# Minibinder design against a DUF4411 family protein

The target was a DUF4411 family protein from Pseudomonadota, possibly a single domain of a longer chain. The site was a largely helical surface, with acidic residues beside a hydrophobic patch and a neighbouring loop. All structures here were computed, and every effect comes from rating a modelled interface rather than from an experiment.

Target sequence: MLVIDASSIIFAWDNYPIDQFPGLWEWLSSDIDKQNLSMSEVALEEVGAVCPECADWLVNQNIKNIHINERIIKTSKDIANLFGLKDHKFNGSGVDENDIFIIATAKVVGKGLISNEAEQPSPPKEIRNSKIPLVCKHPLVSVKCQNFLEHLKSSGAVFR

Starting binder, 64 residues: MSKKERRLKHKYERAKRTLLLYGIDEDDIVKMLENMSESELRKFLKRYFDDEDIEDIIEYKRNQ

Each candidate added swaps to the best design so far, called the reference, and was compared with it. Swaps always refer to binder residues.

## 1. Arg14Lys

Arg14Lys was predicted to strengthen binding. In helix 1, the arginine had formed salt bridges with target Asp96 and Glu97. Lysine kept the bridge to Asp96 and still lay against Glu97 and Asn98. A positive charge suits this acidic spot, but the contacts do not explain why lysine did better. This candidate became the reference.

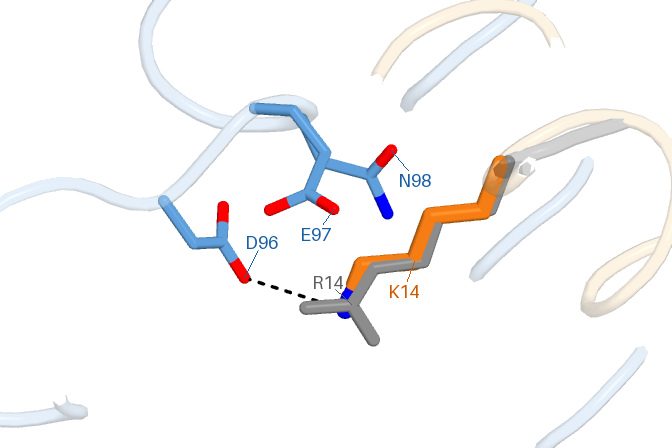
Arg14Lys beside target Asp96, Glu97 and Asn98, with the old side chain gray, the new one orange and target residues blue. The close-ups each come from a single predicted structure, whose polar contacts are dashed; the text counts only contacts that most of the models share.

## 2. His10Ala, Thr18Met, Tyr48Phe

With His10Ala, Thr18Met and Tyr48Phe, the design was predicted to bind worse. In helix 1, His10 had hydrogen-bonded to target Glu45 and Asn98, whereas alanine only touched Glu45. Met18 rested on target Glu97 without threonine's hydrogen bond, and Phe48 in helix 3 met target His88. Binder Tyr22 also lost its hold on the target loop. The lost polar contacts may have mattered, but no swap could be singled out, and none was kept.

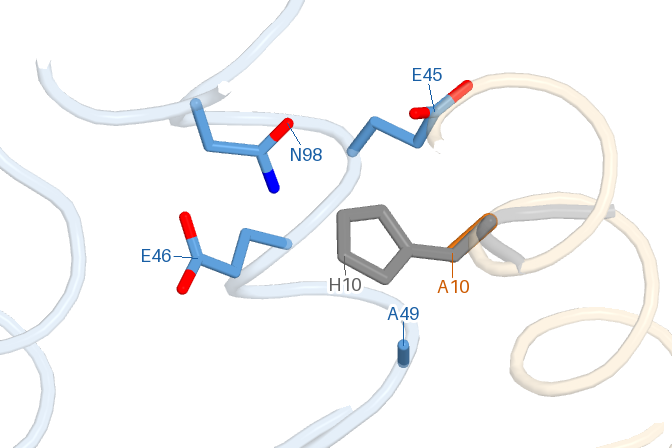
His10Ala with target Glu45, Glu46, Ala49 and Asn98.

## 3. His10Gln, Leu21Met, Val30Asp

Predicted binding was far worse after His10Gln, Leu21Met and Val30Asp, and the set was dropped. The complex could not be modelled reliably, so the new contacts are unknown. Leu21, in helix 1, had sat among target Ala80, Phe90, Ile100 and Phe101, which a longer, more flexible methionine might fit poorly. Changing His10, or adding a charge at position 30 in helix 2, away from the interface, could also have been responsible.

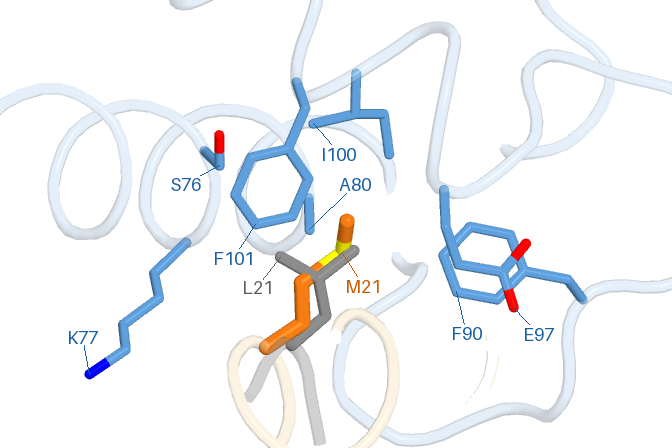
Leu21Met with target Ser76, Lys77, Ala80, Phe90, Glu97, Ile100 and Phe101.

## 4. His10Arg, Tyr48Gln

His10Arg with Tyr48Gln was predicted to weaken binding sharply. Arg10 traded histidine's hydrogen bonds for a salt bridge to target Glu46, while Gln48 only grazed the target loop. Nearby, binder Lys3 left target Pro52, and binder Arg6 lost target Gly48 and Asp56. The long arginine may have displaced the start of helix 1. The reference stood.

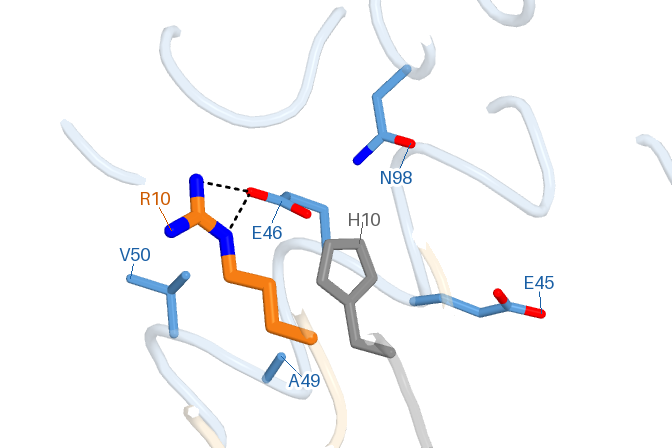
His10Arg with target Glu45, Glu46, Ala49, Val50 and Asn98.

## 5. Leu20Ile, Ile24Met, Asn35Glu

The candidate carrying Leu20Ile, Ile24Met and Asn35Glu was predicted to bind better and became the reference. Leu20, in helix 1, had rested on target Ile73, whereas isoleucine lightly brushed Ile73, Lys77 and Phe101. Position 24 in a loop and position 35 in helix 2 had no lasting target contact before or after. These contacts offer no clear reason for the gain.

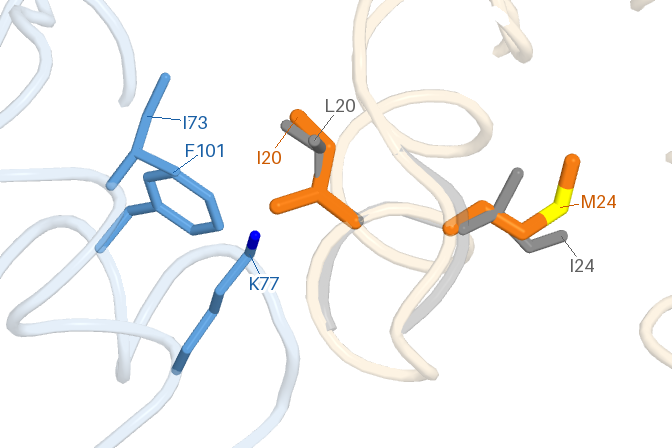
Leu20Ile and Ile24Met with target Ile73, Lys77 and Phe101.

## 6. His10Met, Arg17Ile, Glu26Met

Together, His10Met, Arg17Ile and Glu26Met were predicted to weaken binding greatly and were discarded. Arg17, in helix 1, had laid its chain against target Val42 and Phe101 while forming a salt bridge to Glu45 and a hydrogen bond to Asn98. Isoleucine kept only the packing. Met10 likewise lost histidine's hydrogen bonds, and Met26 in helix 2 gave up a faint contact with target Ile73. Leaving Glu45 and Asn98 without these polar partners is a plausible cause.

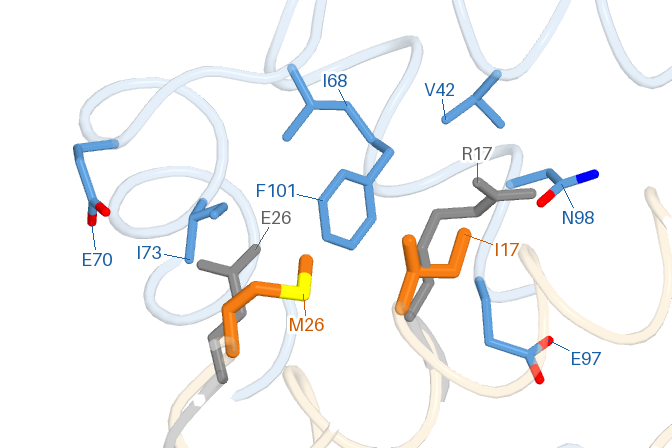
Arg17Ile and Glu26Met with target Val42, Ile73, Glu97, Asn98 and Phe101.

## 7. Glu13Asp, Leu21His, Tyr48Trp

Glu13Asp, Leu21His and Tyr48Trp gave a design predicted to bind far worse, with no trustworthy bound arrangement. Glu13, in helix 1, had lain against the like-charged target Glu45, and Tyr48 had hardly reached target Lys89. A polar histidine in leucine's hydrophobic pocket is the likeliest problem, though it was not tested alone. The swaps were set aside.

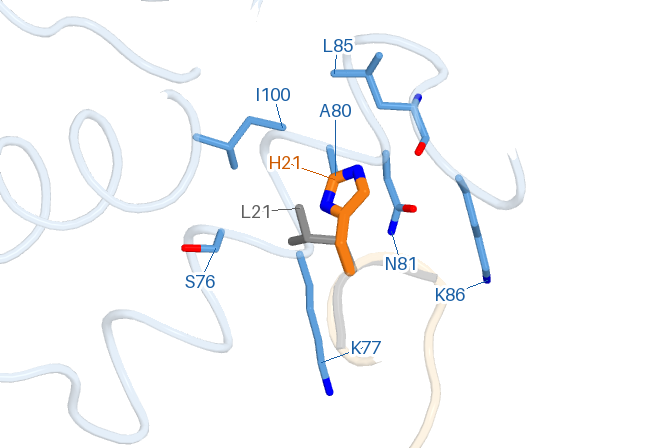
Leu21His, laid onto the earlier design's pose, with target Ser76, Lys77, Ala80, Leu85 and Ile100.

## 8. Arg6Glu

On its own, Arg6Glu was predicted to weaken binding. Early in helix 1, Arg6 had touched target Gly48 and Pro52 and formed a salt bridge with target Asp56. Glutamate kept only the Gly48 contact. Placing a negative charge near that aspartate probably caused repulsion, and arginine stayed.

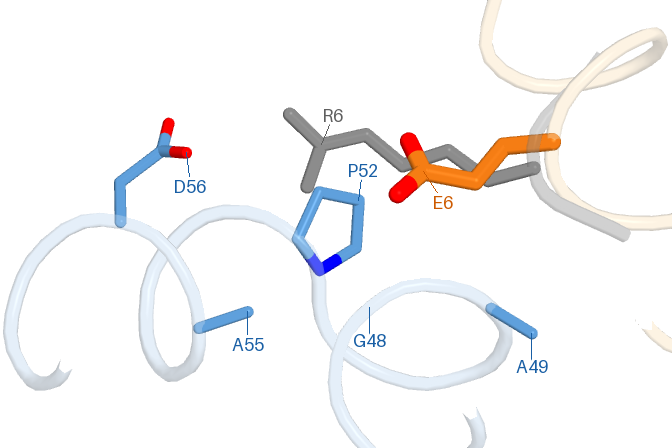
Arg6Glu with target Gly48, Ala49, Pro52, Ala55 and Asp56.

## 9. Glu26Gln

Glu26Gln left predicted binding about the same and was not adopted. Both side chains only skimmed target Ile73, so charge at this edge position seemed to matter little.

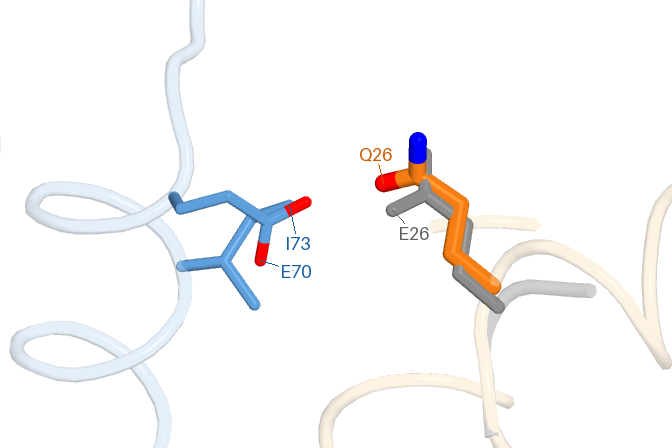
Glu26Gln with target Glu70 and Ile73.

## 10. Glu13Gln, Tyr22Phe

The design with Glu13Gln and Tyr22Phe was predicted to bind about as well as the reference, which was retained. Gln13 still touched target Glu45, now without the charge repulsion. At the end of helix 1, Phe22 lost tyrosine's hydrogen bonds to the backbone of target His88 and Lys89 but lay against Lys86, Asp87, His88 and Phe90. Either both swaps mattered little or their effects cancelled.

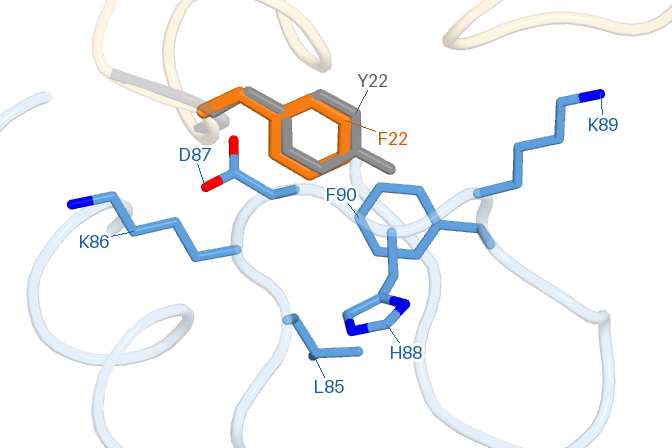
Tyr22Phe beside the target stretch from Leu85 to Phe90.

## 11. Lys3Leu, Tyr22Phe

Pairing Lys3Leu with Tyr22Phe made little difference to predicted binding. Leu3 rested on target Pro52 as lysine had, and Phe22 again packed against the loop without hydrogen bonds. This second result suggested that the tyrosine hydroxyl was dispensable. Neither swap was carried forward.

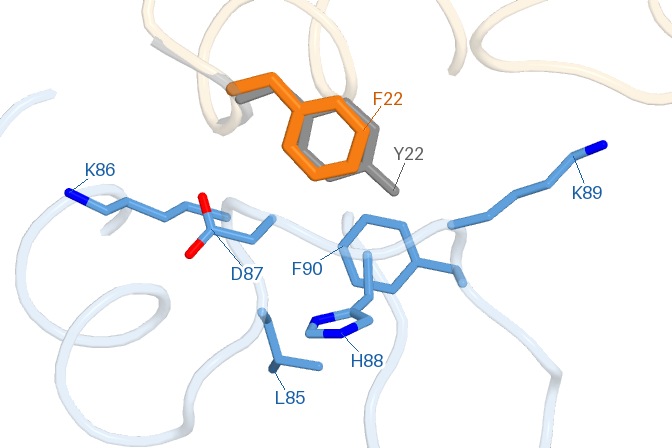
Tyr22Phe with target Lys86, His88, Lys89 and Phe90.

## 12. Arg6Phe, Arg7Lys, Phe49Ile

Arg6Phe, Arg7Lys and Phe49Ile were predicted to leave binding essentially unchanged, so the reference remained. Phe6 lost the salt bridge to target Asp56 and only brushed Gly48 and Ala49. Lys7 settled more closely on target Ala49, and loop position 49 of the binder stayed marginal to target Lys89. The bridge thus looked optional, which fits repulsion as the trouble with Arg6Glu.

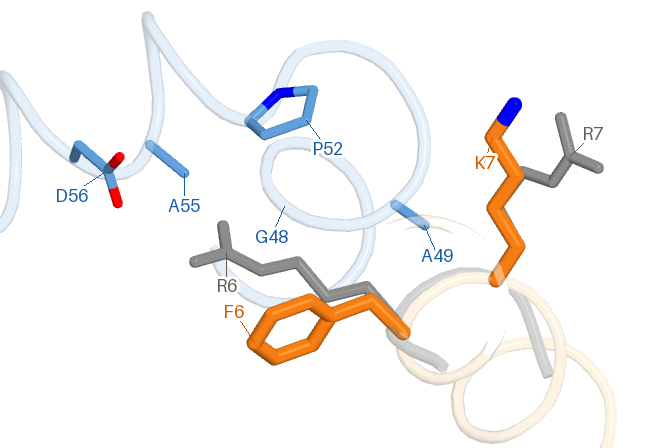
Arg6Phe and Arg7Lys with target Gly48, Ala49, Pro52 and Asp56.

## 13. His10Ala, Glu26Leu

His10Ala with Glu26Leu was predicted to strengthen binding, making this the new reference. Ala10 again gave up the hydrogen bonds and simply touched target Glu45. Leu26 only grazed target Ile73, as glutamate had, while binder Ile20 now packed against target Phe101. A small residue at position 10 may have let the helix settle, though neither swap was isolated. Histidine's hydrogen bonds were evidently not required, so the loss in candidate 2 may have come from its other swaps.

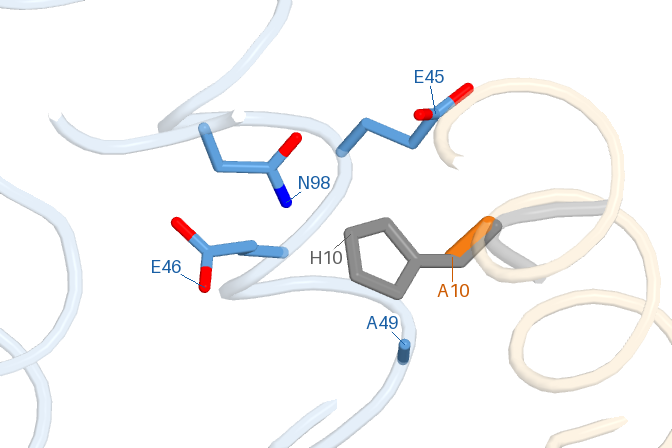
His10Ala beside target Glu45, Glu46, Ala49 and Asn98.

## 14. Leu19Gln, Asp56Glu

After Leu19Gln and Asp56Glu, the binder was predicted to bind much worse, and both were rejected. Neither position 19 in helix 1 nor position 56 in helix 4 held a steady target contact before or after. The interface contacts do not explain the loss, but a polar glutamine may have disturbed the binder's own packing.

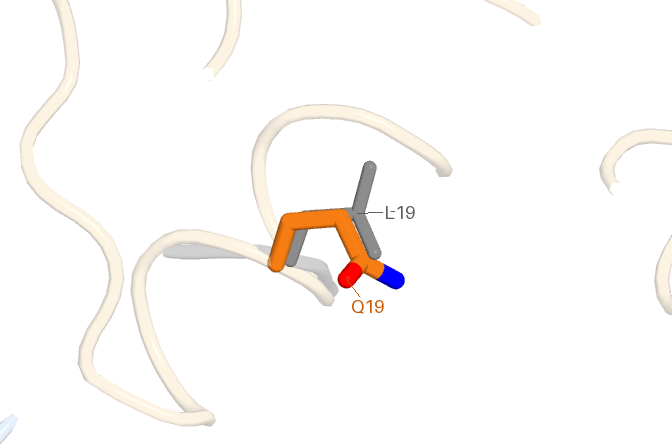
Leu19Gln, with no target residue close enough to be drawn.

## 15. Lys14Asn, Leu21Phe

A large drop in predicted binding followed Lys14Asn and Leu21Phe. Asn14 hydrogen-bonded to target Asn98 but lost the salt bridge to Asp96. Phe21 kept most of leucine's neighbours, left target Lys77 and reached His88, with new backbone hydrogen bonds to the loop. Binder Thr18 no longer rested on target Glu97, nor Tyr22 on Phe90. The lost charge, a ring too bulky for the pocket, or both could account for this. Neither swap was kept.

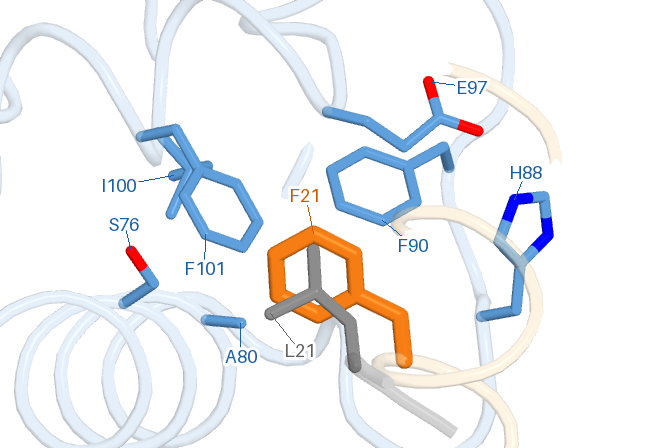
Leu21Phe with target Ser76, Ala80, His88, Phe90, Glu97, Ile100 and Phe101.

## 16. Lys3His, Arg6Lys, Leu21Ile

With Lys3His, Arg6Lys and Leu21Ile, predicted binding held roughly level, and the reference stayed. His3 remained on target Pro52, its hydrogen bond moving from the backbone of Val50 to that of Ala49. Lys6 kept only target Gly48. Ile21 lost target Ser76 and Lys77 but retained Ala80, Phe90, Glu97, Ile100 and Phe101, suggesting that the pocket accepts a branched side chain of leucine's size.

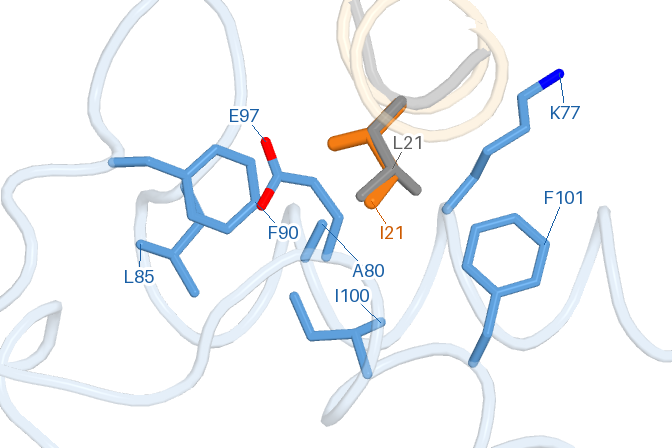
Leu21Ile with target Lys77, Ala80, Phe90, Glu97, Ile100 and Phe101.

## The final design

Candidate 13 was the best overall, carrying His10Ala, Arg14Lys, Leu20Ile, Ile24Met, Glu26Leu and Asn35Glu. It was predicted to bind far better than the starting design, with a confidently modelled interface.

Final sequence: MSKKERRLKAKYEKAKRTLILYGMDLDDIVKMLEEMSESELRKFLKRYFDDEDIEDIIEYKRNQ

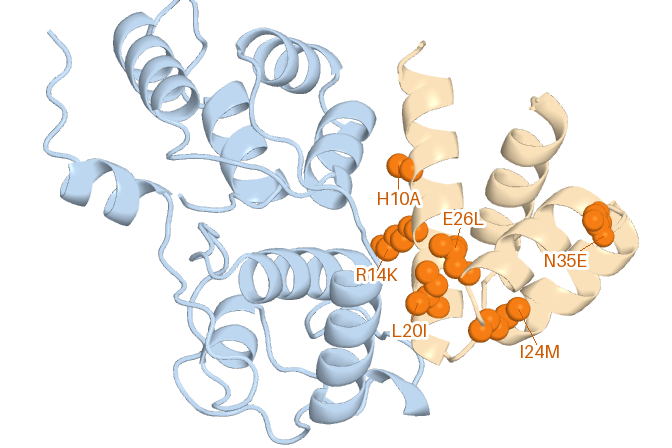
The final complex, with the target pale blue, the binder pale orange and side chains that differ from the start as orange spheres.

## What the target wants

The predictions favored a binder whose first helix carried the interface. Position 21 suited leucine or isoleucine, set among target Ala80, Phe90, Ile100 and Phe101, with Ile20 alongside. The acidic patch favored Lys14 at target Asp96, Arg17 at target Glu45 and Asn98, and Thr18 hydrogen-bonded to target Glu97. Position 10 did well with alanine, and position 22 accepted tyrosine or phenylalanine. Positions 3 and 6 were fairly tolerant.

The clearest thing to avoid was a negative charge at position 6. Other warnings came from combined swaps and are less certain: methionine, histidine or phenylalanine at 21, glutamine, arginine or methionine at 10, and losing the positive charge at 14 or 17. The predictions also favored leaving binder Leu19 and Asp56 alone, even though neither held a steady contact with the target.